# Designing a nanobody against YscW

The target was YscW, a type III secretion system chaperone from Vibrionaceae. The site was a patch of strands and neighbouring loops with a mix of aromatic, aliphatic, polar and charged side chains.

Target sequence: MKSRTLIGLLSLLFLNACTHTNSSNGGFASSSQAVLYGWVAFDEYIAPVSTSVDIDVCQVTTERCITVAKQTYQGVQLPVQYSFVIAPIQAGKGEMKIRAVLRSQGEIRASKEEGYIFTQGRVHKDLKLEAYNNN

Starting nanobody: EVQLVESGGGLVQPGGSLTLSCAASGFTVSSYFMAWYRQAPGKKRELVAGIFTDGLPFYMDSVKGRFTISRDNAKNSVYLQMNSLRAEDTAVYYCAAREPPNGPFPYWGQGTLVTVSS

Folding the sequences together gives this model.
Amino acid sequence: MKSRTLIGLLSLLFLNACTHTNSSNGGFASSSQAVLYGWVAFDEYIAPVSTSVDIDVCQVTTERCITVAKQTYQGVQLPVQYSFVIAPIQAGKGEMKIRAVLRSQGEIRASKEEGYIFTQGRVHKDLKLEAYNNN
Amino acid sequence: EVQLVESGGGLVQPGGSLTLSCAASGFTVSSYFMAWYRQAPGKKRELVAGIFTDGLPFYMDSVKGRFTISRDNAKNSVYLQMNSLRAEDTAVYYCAAREPPNGPFPYWGQGTLVTVSS
Repeated sequence: MKSRTLIGLLSLLFLNACTHTNSSNGGFASSSQAVLYGWVAFDEYIAPVSTSVDIDVCQVTTERCITVAKQTYQGVQLPVQYSFVIAPIQAGKGEMKIRAVLRSQGEIRASKEEGYIFTQGRVHKDLKLEAYNNN
Repeated sequence: EVQLVESGGGLVQPGGSLTLSCAASGFTVSSYFMAWYRQAPGKKRELVAGIFTDGLPFYMDSVKGRFTISRDNAKNSVYLQMNSLRAEDTAVYYCAAREPPNGPFPYWGQGTLVTVSS
């Protein structure tokens, strides 16, 4: 008798329907979002033709920081201006980092990361990159 | 058509002060990201300070607390007030401009020399 297999299939379908219904009703991210904005700067001039700047926001967990938003700028001179809109569902427990990496000619030249706690409204954070150490 | 003209450079003793000016023509300074760079002899050009279109200033650590960037929209000019000058501040100072939000700086001034020496 395979009646437990039918119960298992019904459970999977029920979970999918609940997830779809609750997630798609909206409103969870609208008025509670944070706008995180600022500068990414580095004191050394680097020619823009070979430059990329990766900026990401990540949710801190016990084992790692999980990227929830990312912007990439290629062919730019620092400083660069950034702006992220972060929804509460992306913040997990609310402990976040913003990270930036400058690459030139394929190599990491500088980086910085800074923690913040998810809050509503505008949060201003400037990242002054530090030269990359190959420790 | 776009021009940036720096002025105010000169010889000054350590601990002294200078004000650099960057007069712009061909665009409105409040619509552009404006920056000061400097280049000492034998060194790479480096960023010093900048000011965004909303007036938010920004400084590199080597000058923070000593230099102040400001903007006068009526005179279409940007200024760099340099206080507590040191020998390592000796450089040619350049004004640069770009349209927001990001990208290379297509517009540069000719530079003005600042020499900090006793």

Residues are numbered sequentially along each chain, not by an antibody scheme. All structures and binding effects here came from computation rather than experiment. Each design made substitutions in the running best, initially the starting nanobody, which could not be placed reliably on the target.

1. F52M/F58S/F105Y was predicted to bind worse than the starting nanobody. It removed two aromatic rings from CDR2, the second of the binder's three recognition loops, and added a hydroxyl in CDR3. Neither design had a dependable pose, so no contact explained the result.

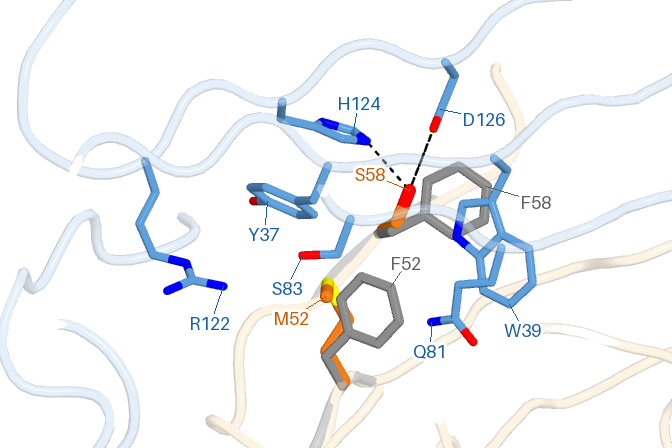
F52M and F58S near target Y37, W39, Q81 and S83, with the old binder laid onto the new pose (old side chains gray, new ones orange, target residues blue). These views use one predicted model apiece and draw its polar contacts as dashes; the discussion ignores those that don't recur across predictions.

2. F58Y alone left predicted binding about the same and was not kept. The CDR2 tyrosine lay against target W39 and A41, whereas the original phenylalanine had no reliable placement to compare it with.

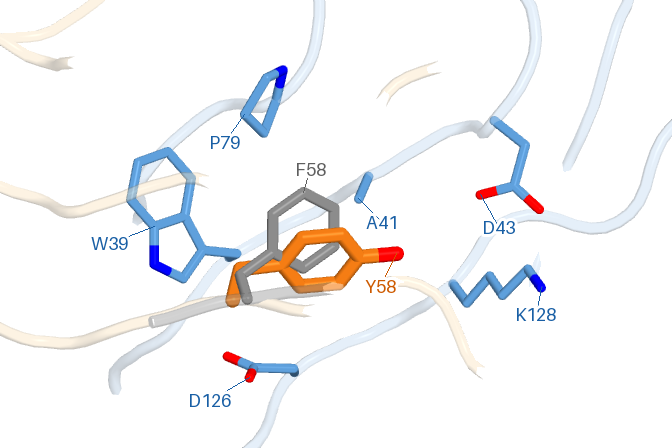
F58Y with target W39, A41, D43 and P79.

3. With F33V/P101K/P104S, predicted binding was weaker. A CDR1 ring became a small branched side chain, and CDR3 lost two prolines. That may have loosened the loop, but there was no trustworthy pose to check the idea against.

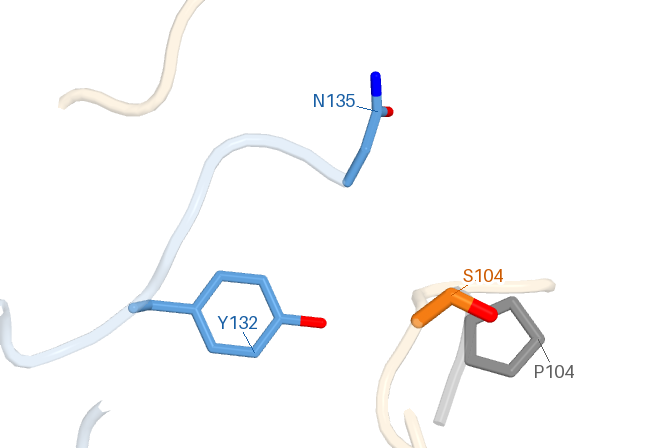
P104S near target Y132 and N135, with the old binder laid onto the new pose.

4. F52V/G103E/P104T was predicted to weaken binding. It shrank a CDR2 side chain and replaced a glycine and a proline in CDR3, residue types that strongly influence loop shape. The binder's position remained uncertain, as did the cause.

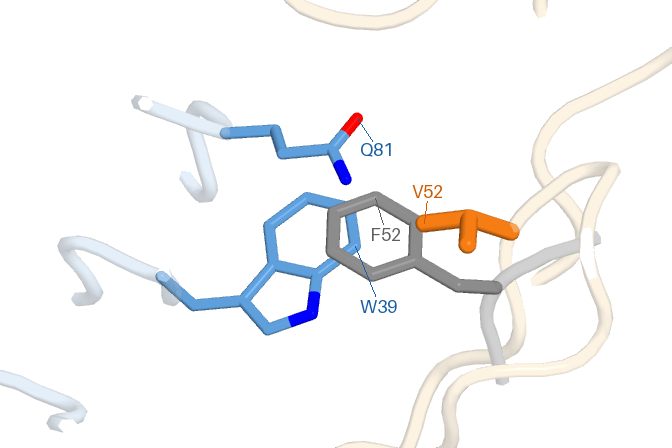
F52V beside target W39 and Q81.

5. F52L/R98G/P101T was predicted to bind worse. Leucine kept binder position 52 hydrophobic, while CDR3 gave up a positive charge and a rigid proline. Without a settled pose, there were no contacts to interpret.

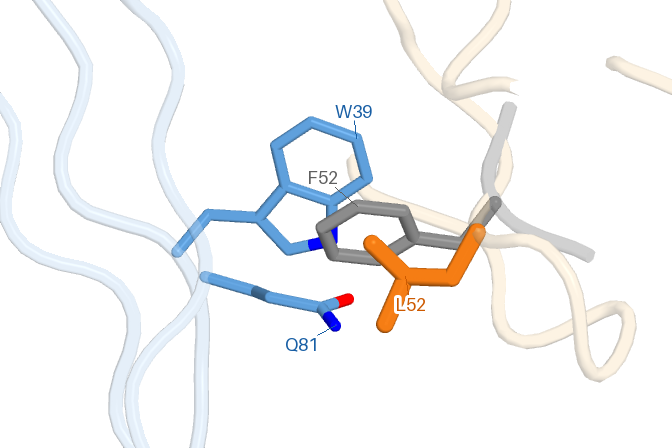
F52L beside target W39 and Q81.

6. R98Y made predicted binding weaker. This isolated substitution suggested that the long, charged arginine offered CDR3 something an aromatic ring could not, although neither design was placed well enough to show what.

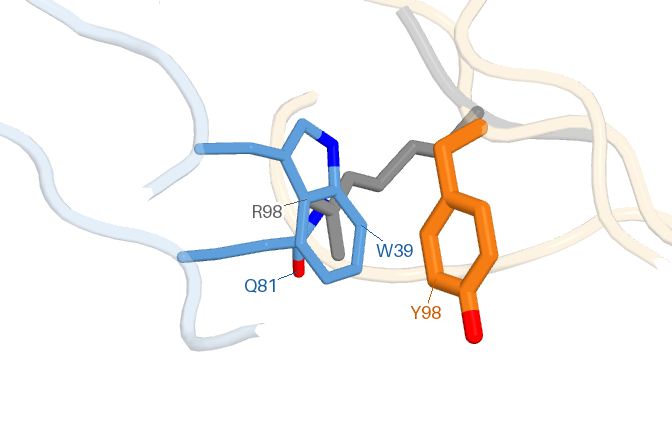
R98Y near target W39 and Q81, with the old binder laid onto the new pose.

7. N102I made little difference to predicted binding. Trading a polar amide in CDR3 for a branched hydrocarbon left the pose unresolved, and the starting nanobody remained the running best.

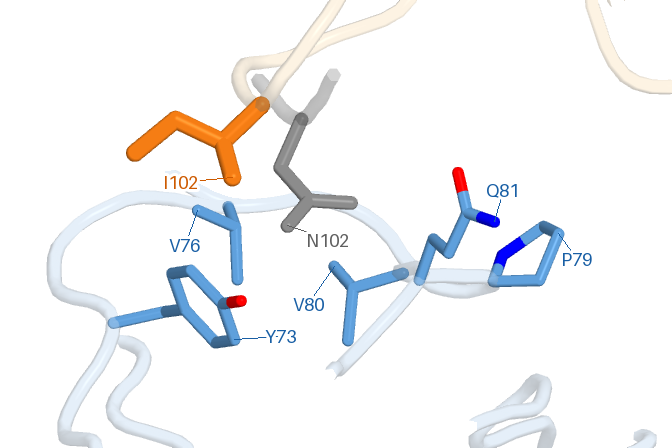
N102I with target Y73, V76, P79, V80 and Q81.

8. F33H was predicted to bind better and became the running best. The binder now had a defined pose, with its F52 against target W39 and Q81 and its CDR3 along the target stretch from Q77 to Q81. The CDR1 histidine itself only grazed target Q81. A smaller, more polar ring may have suited this partly polar spot, but so slight a contact did not fully explain the gain.

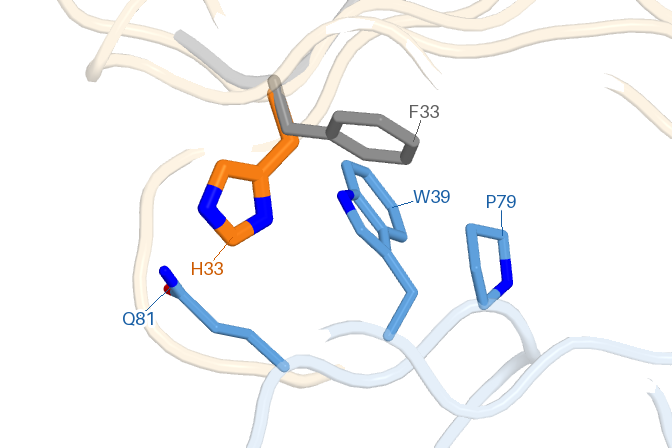
F33H with target W39, P79 and Q81.

9. Predicted binding was far weaker with F52I/Y59A/F105M. In the running best, binder F52 rested on target W39 and Q81, and the backbone of binder Y59 hydrogen-bonded to target K128. Binder F105 lay against target Q77 and P79, with its backbone bonded to that glutamine. The variant lost its defined pose, perhaps because flat rings fitted these surfaces better, though no single substitution could be blamed.

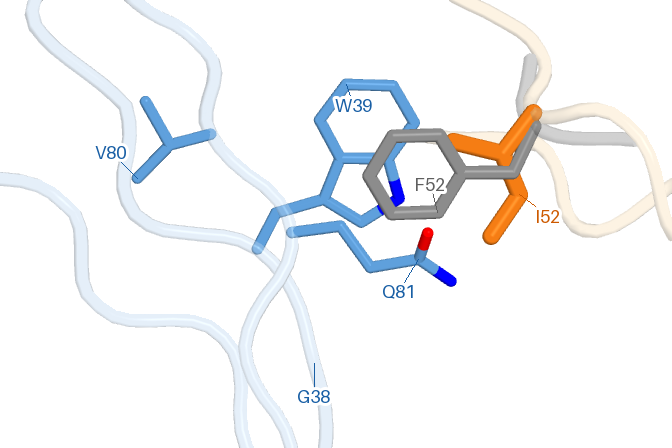
F52I near target G38, W39, V80 and Q81, with the variant laid onto the earlier design's pose.

10. Y59F was predicted to bind about as well as the running best and was set aside. This CDR2 residue's backbone hydrogen bond to target K128 faded to a light touch, and binder R45 stopped packing against target Y45. Neither those contacts nor the hydroxyl seemed essential here.

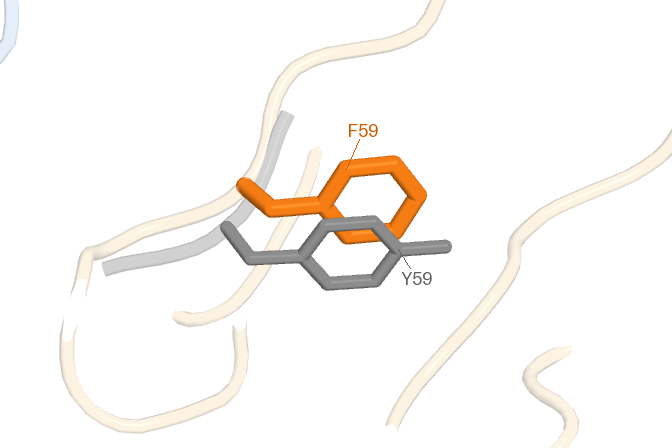
Y59F, with no target residue close enough to be drawn.

11. E99K left predicted binding essentially unchanged and was not carried forward. Neither glutamate nor lysine at this CDR3 position touched the target consistently, which probably explained why even a charge reversal was tolerated.

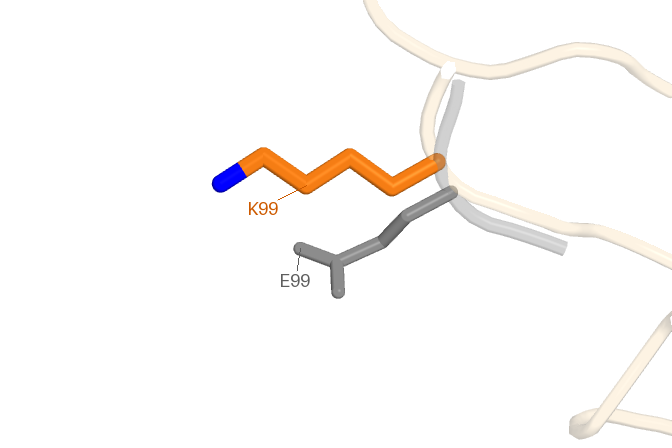
E99K, with no target residue near enough to be shown.

12. D54L/P104G/F105Y was predicted to bind far worse. Binder D54 had made no lasting contact, but P104 had rested on target P48, and binder F105 on target Q77 and P79. The variant could no longer be placed reliably. Glycine removed both the proline's packing surface and its stiffness, a plausible cost that could not be separated from the other substitutions.

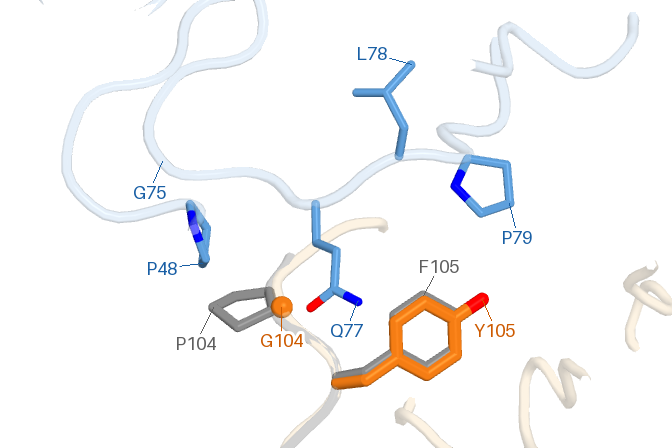
F105Y and P104G with target P48, G75, Q77, L78 and P79.

13. N102V was predicted to weaken binding. The binder's asparagine had packed against target V80 and Q81 and hydrogen-bonded to the latter's backbone. With valine, the pose became uncertain. Its side chain could not make that bond and apparently offered nothing to compensate.

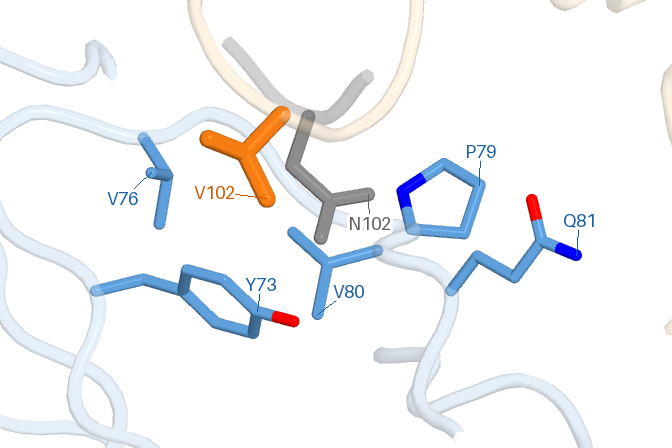
N102V with target Y73, V76, P79, V80 and Q81.

14. Y59F/N102P/P106A was predicted to strengthen binding, and all three substitutions joined the running best. Binder P102 gave up the asparagine's hydrogen bond but nestled against target Y73, V76 and V80. Binder F59 lost the bond to target K128 and just brushed target W39, while A106, like the proline before it, made no steady contact. Elsewhere, binder F52 and L56 gained packing on target V80 and W39, respectively, and binder D54 hydrogen-bonded to target Q81. The binder's framework residues Y37, K44 and R45 lost interactions with target L78, E44 and Y45, respectively. Since valine at 102 had fared worse, proline's backbone constraint may have mattered beyond its hydrophobicity. Y59F alone had been neutral, but neither N102P nor P106A was tested separately, so the credit stayed with the combination.

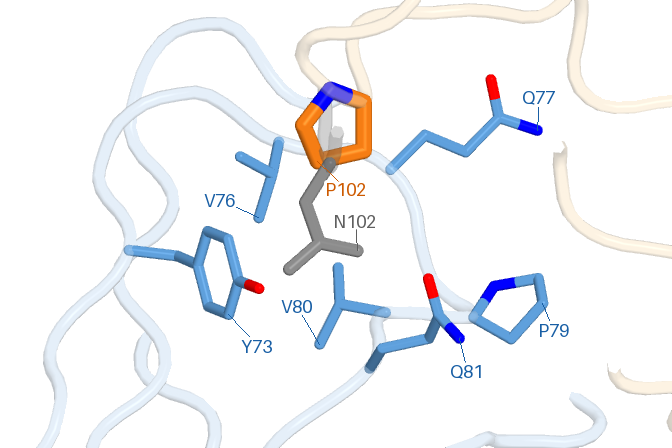
N102P with target Y73, V76, Q77, P79, V80 and Q81.

15. With F105Y alone, predicted binding was weaker. Both residues packed against target Q77 and hydrogen-bonded to it through their backbone, so the contacts did not explain the loss. The added hydroxyl may have been awkward to accommodate, which would also fit the two earlier designs containing this substitution.

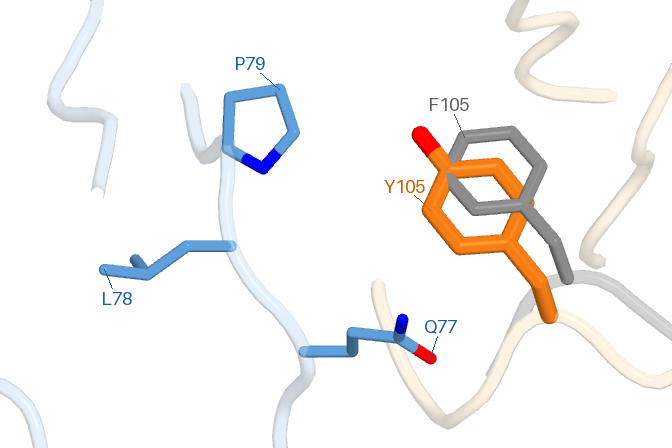
F105Y beside target Q77, L78 and P79.

16. F58Y was predicted to bind far better and became the running best. Tyrosine sat against target W39 and P79 just as phenylalanine had, so the differences lay elsewhere. Binder H33, K44 and R45 gained packing on target P79, E44 and Y45, respectively. Binder Y37 lost a hydrogen bond to target Q77, and binder L56 and P102 came away from target W39 and Y73. The hydroxyl may have favored a slightly different seating of the nanobody. The same substitution had been neutral in design 2, so its value appeared to depend on those adopted since.

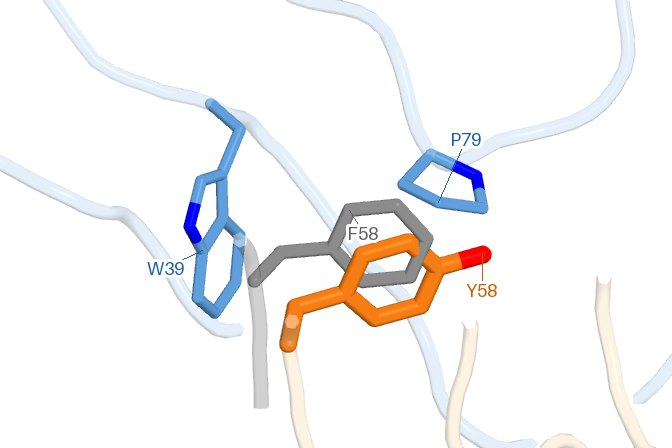
F58Y beside target W39 and P79.

17. R98E/P102I/G103W made predicted binding far weaker. Binder R98 had hydrogen-bonded to the backbone of target Q77 and P79, and binder G103 had paired backbone to backbone with target Q77. Binder P102 had only skimmed target V76 and V80. No dependable pose survived. Glutamate could not donate arginine's hydrogen bonds, and tryptophan may have crowded the close backbone approach, although their separate effects were unknown.

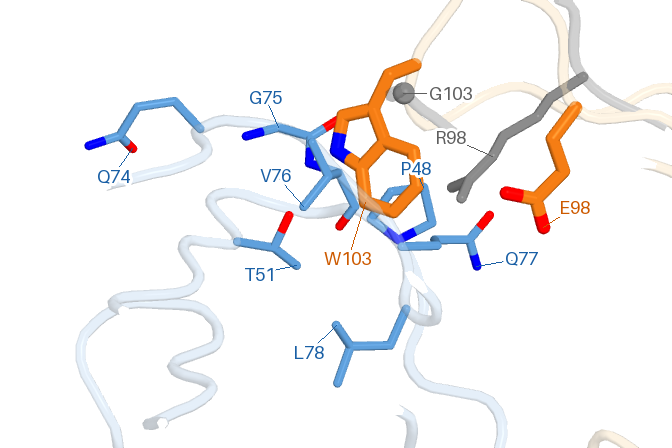
G103W and R98E near target P48, G75, V76, Q77 and L78, with the variant laid onto the earlier design's pose.

18. H33F, a return to the original CDR1 residue, was predicted to bind worse. Either ring packed against target P79, but the pose shifted with phenylalanine. Binder Y37 left target Y45 and hydrogen-bonded to target Q77, while binder L56 settled on target G38 and W39. Binder K44 lost its packing and salt bridge with target E44. Together with design 8, this suggested that histidine helped orient the whole binder, and it stayed.

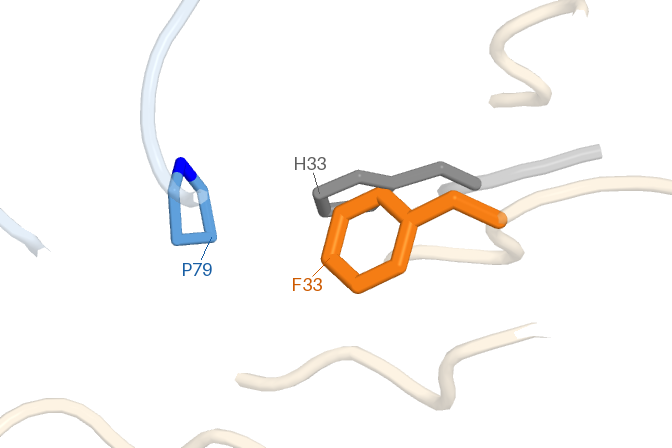
H33F beside target P79.

The best design overall was design 16, carrying F33H/F58Y/Y59F/N102P/P106A. It was predicted to bind far better than the starting nanobody, and its interface was modelled with confidence.

Final sequence: EVQLVESGGGLVQPGGSLTLSCAASGFTVSSYHMAWYRQAPGKKRELVAGIFTDGLPYFMDSVKGRFTISRDNAKNSVYLQMNSLRAEDTAVYYCAAREPPPGPFAYWGQGTLVTVSS

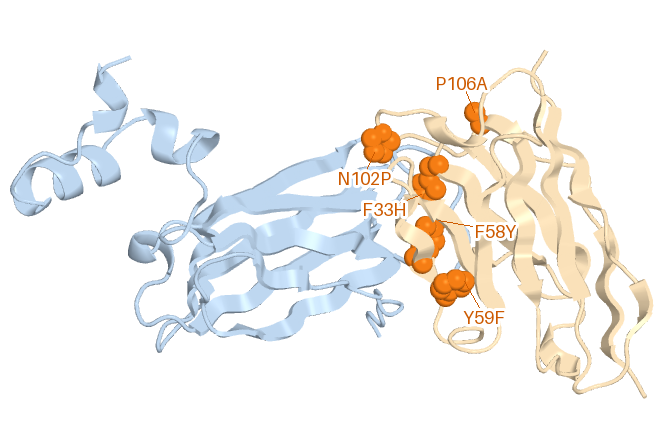
The whole final complex, with the target pale blue, the binder pale orange and the side chains that differ from the start as orange spheres.

The predictions favored a binder that set rings around target W39 and P79. Binder F52 and Y58 covered both, with F52 also reaching target V80 and Q81, and binder D54 hydrogen-bonded to that glutamine. Histidine was preferred to phenylalanine at binder position 33, and tyrosine to phenylalanine at 58 once the other substitutions were present.

In CDR3, they favored arginine at 98 to bond with the backbone of target Q77 and P79, and glycine at 103 for backbone pairing. Binder P104 lay on target P48, and binder F105 on target Q77 and P79. Proline at 102 and alanine at 106 were supported only as part of a combination.

The framework carried the rest of the modelled interface, though it was never varied. Binder Y37, R45 and W108 gathered around target Y45, and binder K44 formed a salt bridge with target E44. Binder R45 and L47 paired their backbones with target Y45 and D43, and binder M60 lay against target A41 and D43. Binder E46 sat near the like-charged target D43, a possible liability.

The predictions argued against tyrosine at binder positions 98 or 105, valine at 102 and phenylalanine at 33. Every combination that replaced binder F52 or P104 was also predicted to bind worse, so the cautious choice was to keep both.